Client: The target is 3-dehydroquinate dehydratase from Clostridium botulinum: MNNILVINGPNLNLLGKREPDIYGNITLENINQKIKLHFKNEDLKIDFFQSNEEGKIIDKIIESEKKYNAIVINPAAYSHYSIAILDAMRSINIPVVEVHLSNIYKREEYRKKSVTAEASLGVISGFGYYGYIMAIEFILNNLVRENNIVVH

The starting design is an 89-residue minibinder: MSLRWPLEFNMDANMKIVAKHFMLIAGFDEDDKKAFKEVVKLQKEAAKTGKPKEVTDPKGRKYEITVEFFGLDTDKPYAVLSIYPLPKQ

How does it sit?

Consultant: Every structure and binding effect here is computed from a model's assessment of the interface, not measured. The binder's first strand pairs with a target strand, Ser2 and Arg4 making backbone hydrogen bonds to target Ser125 and Val123. Binder Phe9 reaches over from a loop, while the binder's first helix lies across target Phe127, Tyr130, Met134 and Phe138, its Lys20 forming a salt bridge with target Glu137.

Client: Trp5, in the binder's first strand, touches target Phe138. Is Trp5Val better, worse or the same for binding?

Consultant: Worse, by prediction. Valine still meets Phe138, but probably fills the space less well than an aromatic ring.

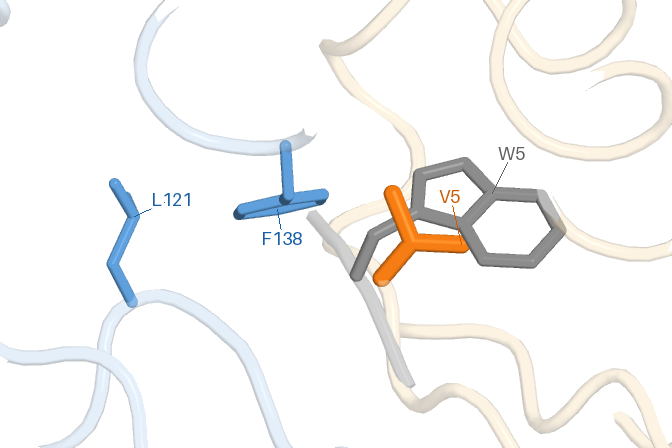
Trp5Val near target Leu121 and Phe138, with the old side chain gray, the new one orange and target residues blue. In every panel, a dashed line is a polar contact in that particular model; the discussion ignores those that don't recur across predictions.

Client: Binder Phe9 lies against target Leu121, Phe138, Asn142 and Leu143. If I introduce Phe9Val, does binding go down?

Consultant: No, it's predicted to hold steady. Valine keeps only Phe138, though new contacts elsewhere with target Tyr105 may compensate. A tie isn't carried forward, so the starting design remains the incumbent.

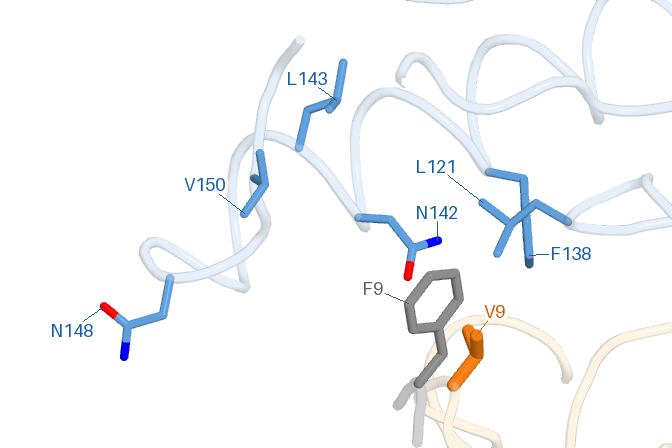
Phe9Val with target Leu121, Phe138, Asn142 and Leu143.

Client: Asn14, in the binder's first helix, touches target Phe138 and hydrogen-bonds to Asn142. Would Asn14Leu be a stronger or weaker candidate?

Consultant: Neither; it models as equivalent. Leucine makes no lasting target contact, suggesting that asparagine's contribution is modest.

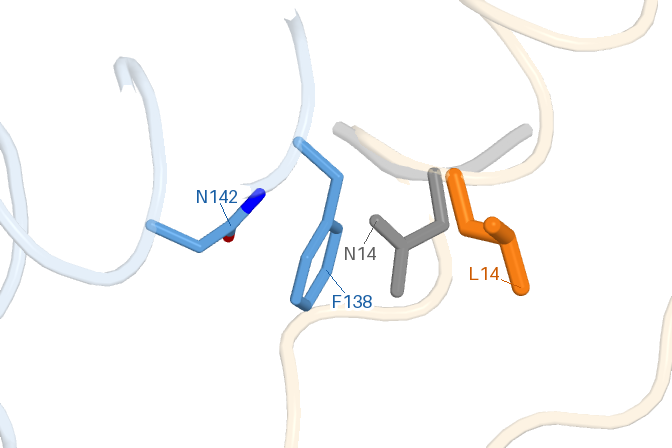
Asn14Leu beside target Phe138 and Asn142.

Client: Binder Met1 rests on the target loop at Gly126 and Phe127. Before I order Met1Ile, does it hurt binding?

Consultant: Yes, predicted binding suffers. Isoleucine keeps both contacts and adds a backbone hydrogen bond to target Ser125, but the binder's helix loses packing against target Ile133 and Glu137. Branching near the backbone may reseat the strand at the helix's expense.

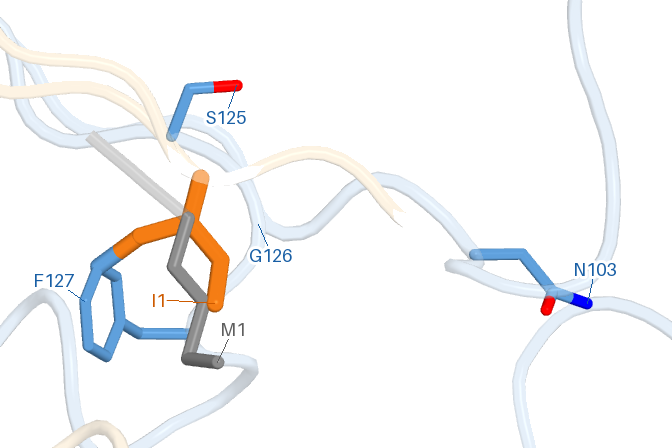
Met1Ile with target Ser125, Gly126 and Phe127.

Client: Pro6, in the binder's first strand, touches target Leu121. How does Pro6Phe compare with the incumbent?

Consultant: It's predicted to be worse. Phenylalanine reaches target Leu121 and Asn142, but the binder shifts, losing Met1's packing and Ser2's backbone bond. The larger residue may pry the strand out of place.

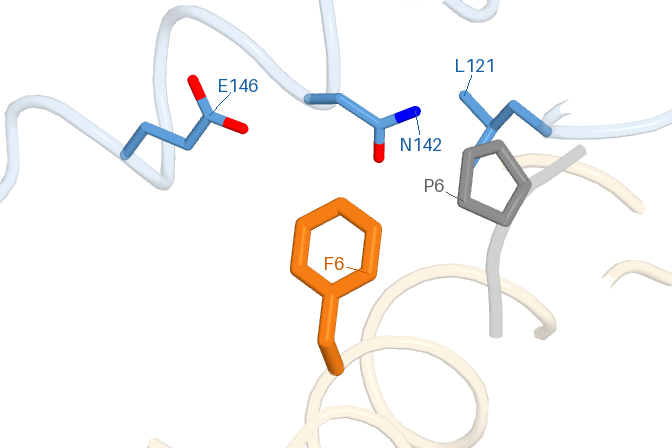
Pro6Phe near target Leu121, Asn142 and Glu146, with the old binder overlaid on the new pose.

Client: Binder Ser2 pairs with target Ser125 through the backbone. Does binding drop with Ser2Gln?

Consultant: No, it holds in the model. Glutamine keeps that bond, which presumably depends little on the side chain.

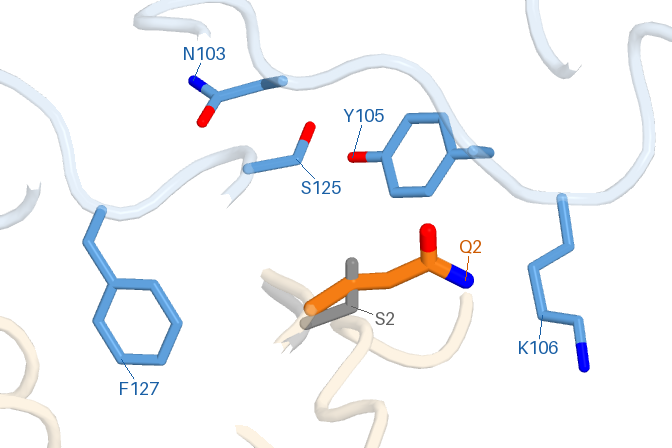
Ser2Gln with target Tyr105, Ser125 and Phe127.

Client: Val18, in the binder's first helix, only grazes target Phe127 and Met134. Is Val18Ser a stronger or weaker candidate?

Consultant: Far weaker, the prediction says, and the binder can no longer be placed reliably. Such faint contacts don't explain that. Valine may support the binder's own hydrophobic core, where a polar serine would fit poorly.

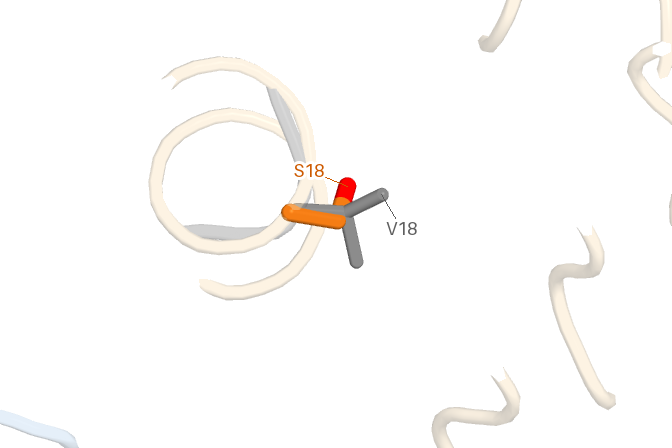
Val18Ser, with the old binder overlaid on the new pose and no target residue near enough to draw.

Client: Back to binder Asn14, touching target Phe138 and bonded to Asn142. Before Asn14Gln goes on the order sheet, does it hurt?

Consultant: No, it's actually predicted to help, and this becomes the incumbent. Glutamine has the same partners, so the contacts alone don't explain the gain. Its extra carbon may let the amide reach Asn142 more comfortably.

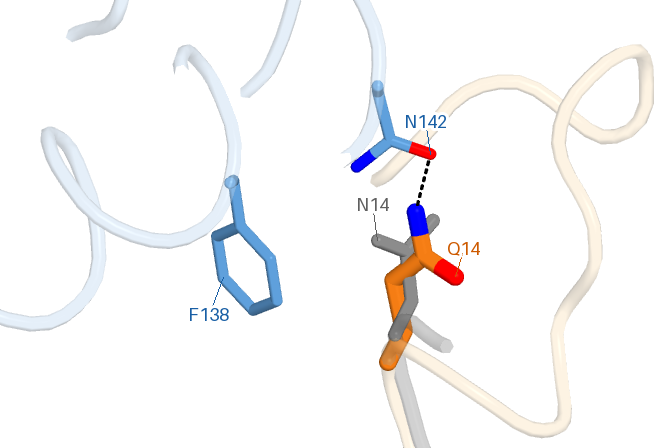
Asn14Gln beside target Phe138 and Asn142.

Client: Ile25, further along that binder helix, sits against target Phe127 and Tyr130. Is Ile25Trp better, worse or the same?

Consultant: Far worse, as modelled. Tryptophan keeps Phe127 but loses Tyr130, and binder Gln14 loses its bond to target Asn142. The bulky ring probably keeps the helix from settling.

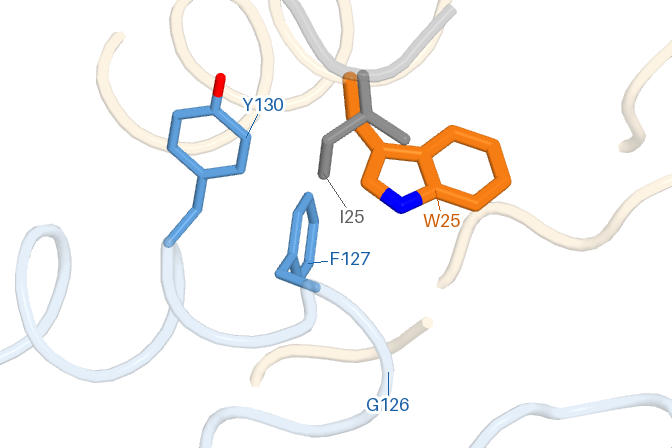
Ile25Trp with target Gly126, Phe127 and Tyr130.

Client: Binder Met1 covers target Gly126 and Phe127. If I introduce Met1Trp, does binding go down?

Consultant: Yes, predicted binding drops sharply. Tryptophan keeps both and hydrogen-bonds to Gly126's backbone, yet binder Phe9 and Gln14 lose hold of target Asn142. With isoleucine also faring poorly, this spot seems to suit a flexible, unbranched chain.

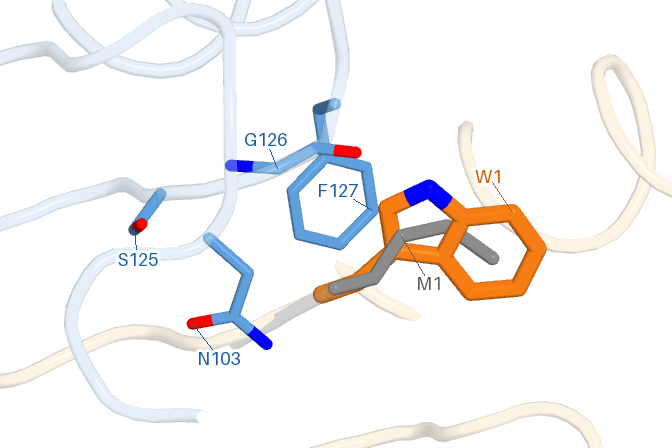
Met1Trp near target Ser125, Gly126 and Phe127.

Client: In the incumbent, Arg4 touches target Ala117 and Val123, pairing with the latter's backbone. Would Arg4Leu be stronger or weaker?

Consultant: Much weaker, by prediction. Leucine retains Val123 and reaches target Tyr105 and Arg111, but binder Phe9 and Gln14 again lose target Asn142. Arginine's charge may suit the surroundings, which include target Glu118, though the incumbent shows no salt bridge there.

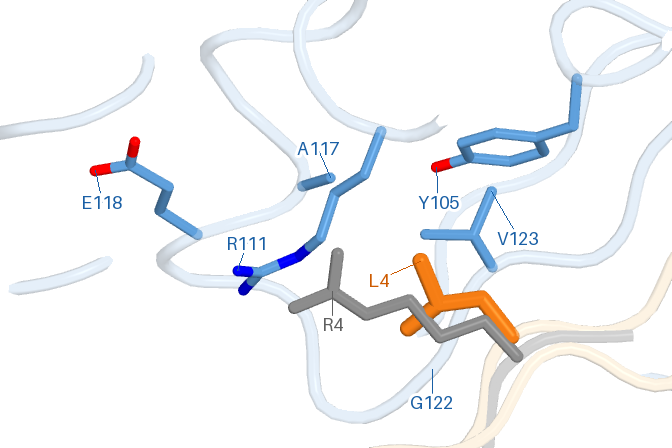
Arg4Leu among target Tyr105, Arg111, Ala117, Glu118 and Val123.

Client: Binder Ser2 now has a further hydrogen bond to target Ser125 besides the backbone pairing. Before I order Ser2Leu, does it hurt?

Consultant: No, the computed effect is essentially neutral. Leucine keeps the pairing and trades the extra bond for contact with target Tyr105, apparently an even exchange.

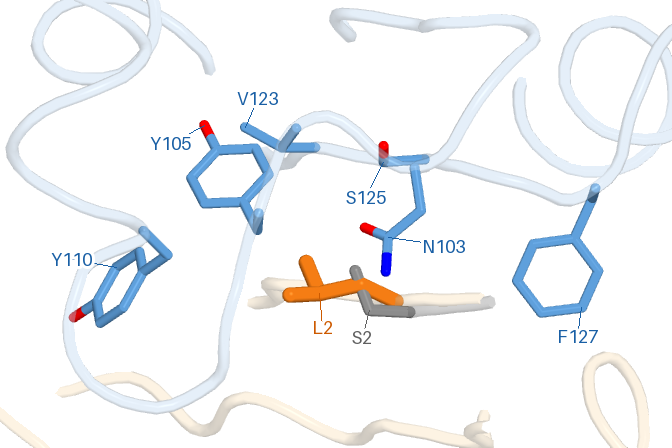
Ser2Leu with target Tyr105, Val123 and Ser125.

Client: Returning to binder Ile25, against target Phe127 and Tyr130, is Ile25Thr better, worse or the same?

Consultant: Far worse in the prediction. Threonine touches Phe127 and hydrogen-bonds to its backbone, but loses Tyr130, as tryptophan does. The site appears to need a medium-sized hydrophobic residue spanning both rings.

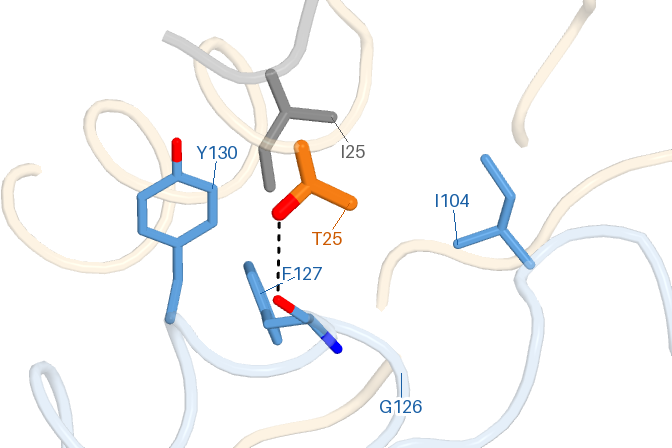
Ile25Thr beside target Gly126, Phe127 and Tyr130.

Client: The incumbent's Trp5 contacts target Val97, Leu121, Gly122 and Phe138. Does binding go down with Trp5Phe?

Consultant: No, it's predicted to go up, and the change joins Asn14Gln in the incumbent. Phenylalanine touches only Phe138, so added contact isn't the reason. Given valine's result, an aromatic ring seems useful, with the smaller ring perhaps fitting more easily.

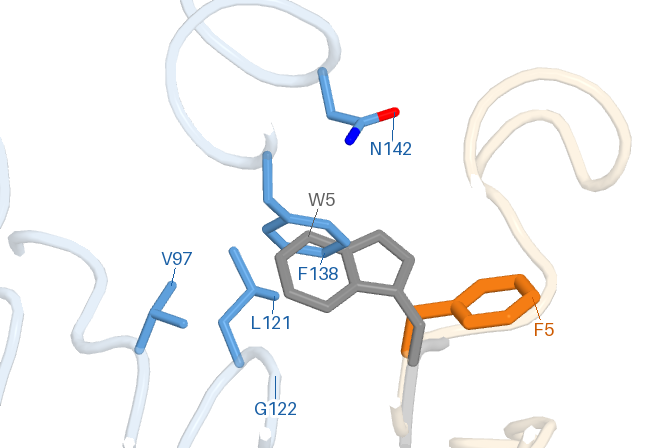
Trp5Phe with target Val97, Leu121, Gly122 and Phe138.

Client: His21, in the binder's first helix, currently meets target Phe127, Tyr130 and Met134. Would His21Tyr be a stronger or weaker candidate?

Consultant: Stronger, the model suggests, so it's carried forward too. Tyrosine keeps those partners, adds target Ile133 and Glu137, and hydrogen-bonds to Glu137. Its longer reach likely lets the ring cover the hydrophobic helix face while the hydroxyl meets the carboxylate.

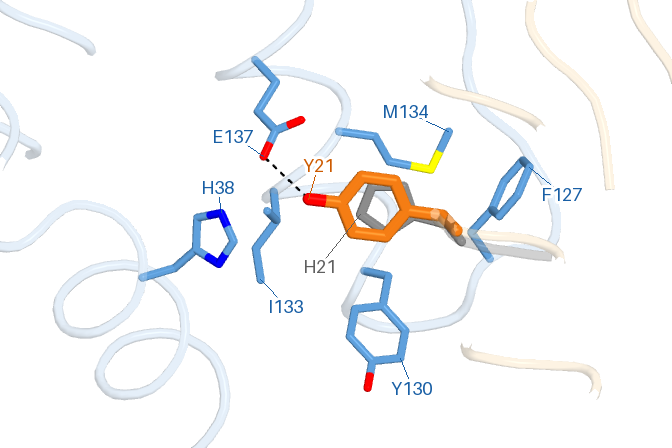
His21Tyr among target Phe127, Tyr130, Ile133, Met134 and Glu137.

Client: Tyr84, in the binder's fourth strand, just brushes target Tyr110. Before I order Tyr84Glu, does it hurt binding?

Consultant: No, it's expected to be about neutral. Glutamate hydrogen-bonds to target Asn103 and touches Lys106, but polar contacts at the rim may gain little over contact with water.

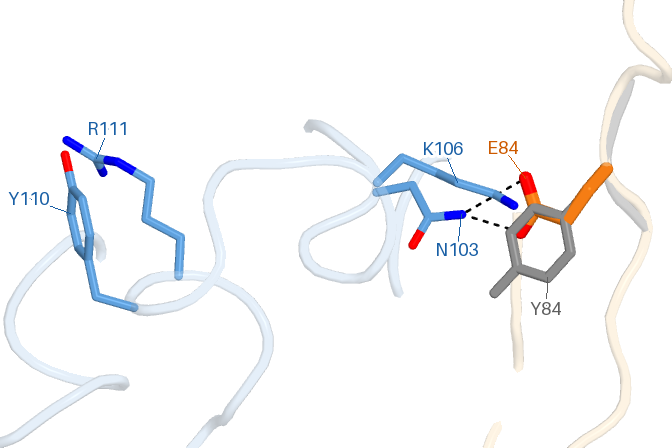
Tyr84Glu near target Asn103, Lys106 and Tyr110.

Client: Leu3, in the binder's pairing strand, lies on target Ile124 and Phe138. Is Leu3Met better, worse or the same?

Consultant: This round is a predicted tie. Methionine keeps both contacts, so a hydrophobic chain of similar size seems sufficient.

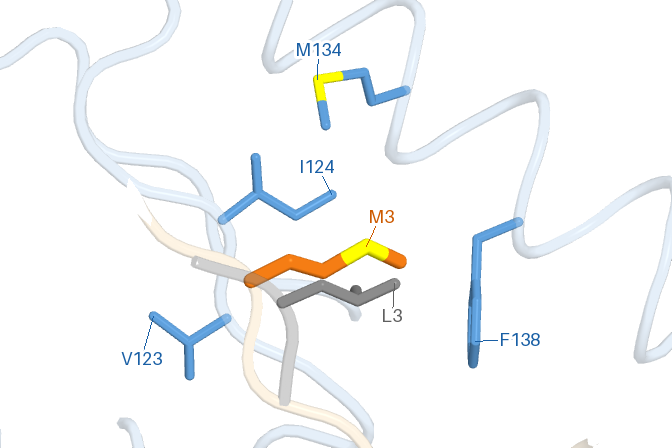
Leu3Met with target Ile124, Met134 and Phe138.

Client: Binder Arg4 now touches just target Val123, still paired with its backbone. If I introduce Arg4Leu into this incumbent, does binding go down?

Consultant: Yes, modelled binding drops, though less steeply than in the earlier round. Leucine preserves the Val123 contacts, while binder Leu3 loses target Phe138. Both rounds cost packing elsewhere, hinting that arginine helps position the strand.

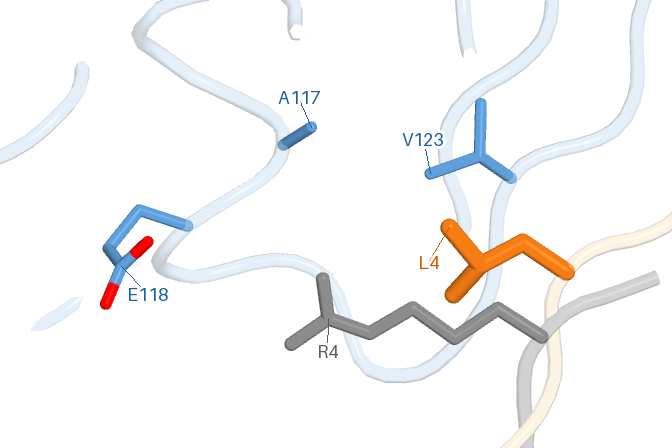
Arg4Leu beside target Ala117, Glu118 and Val123.

Client: Binder Ser2 still pairs with target Ser125. Would Ser2Met be stronger or weaker?

Consultant: Neither; it looks equivalent in the prediction. Methionine keeps the bond and lies against target Tyr110, Val123, Ile124 and Ser125. As with glutamine and leucine, the backbone seems to be what matters.

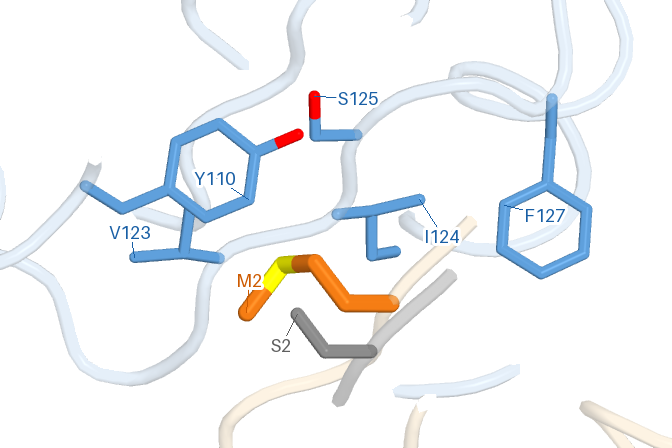
Ser2Met with target Tyr110, Val123, Ile124 and Ser125.

Client: Which design comes out best overall?

Consultant: Asn14Gln/Trp5Phe/His21Tyr, which is predicted to bind far better than the start and has a confidently modelled interface: MSLRFPLEFNMDAQMKIVAKYFMLIAGFDEDDKKAFKEVVKLQKEAAKTGKPKEVTDPKGRKYEITVEFFGLDTDKPYAVLSIYPLPKQ

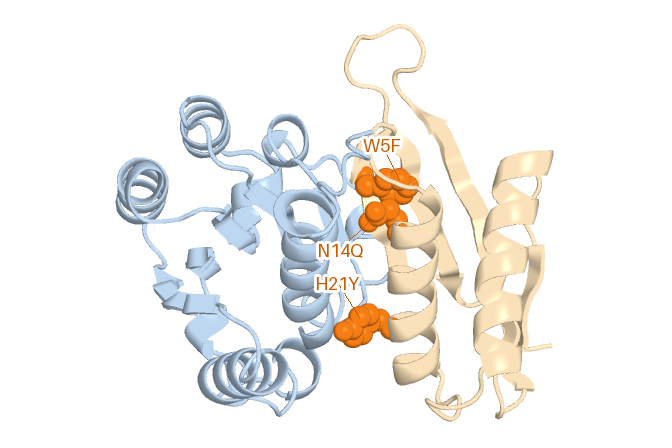
The whole final complex, with the target pale blue, the binder pale orange and the side chains changed by Asn14Gln/Trp5Phe/His21Tyr as orange spheres.

Client: So what does this target want from a binder?

Consultant: The predictions favor a strand paired with target Val123 and Ser125, and a helix covering the neighboring hydrophobic surface. On the binder's strand, that means flexible methionine at 1, leucine or methionine at 3, arginine at 4, phenylalanine at 5 against target Phe138, and compact proline at 6.

On the binder's helix, they favor glutamine at 14 bonding to target Asn142, valine at 18, tyrosine at 21 reaching target Glu137, and isoleucine at 25 spanning target Phe127 and Tyr130. Binder positions 2, 9 and 84 tolerate the changes tried.

They argue against tryptophan at binder positions 1 or 25, isoleucine at 1, leucine at 4, valine at 5, phenylalanine at 6, and small polar residues at 18 or 25. Fit appears to matter more than added contacts, so favor side chains that let strand and helix stay seated together.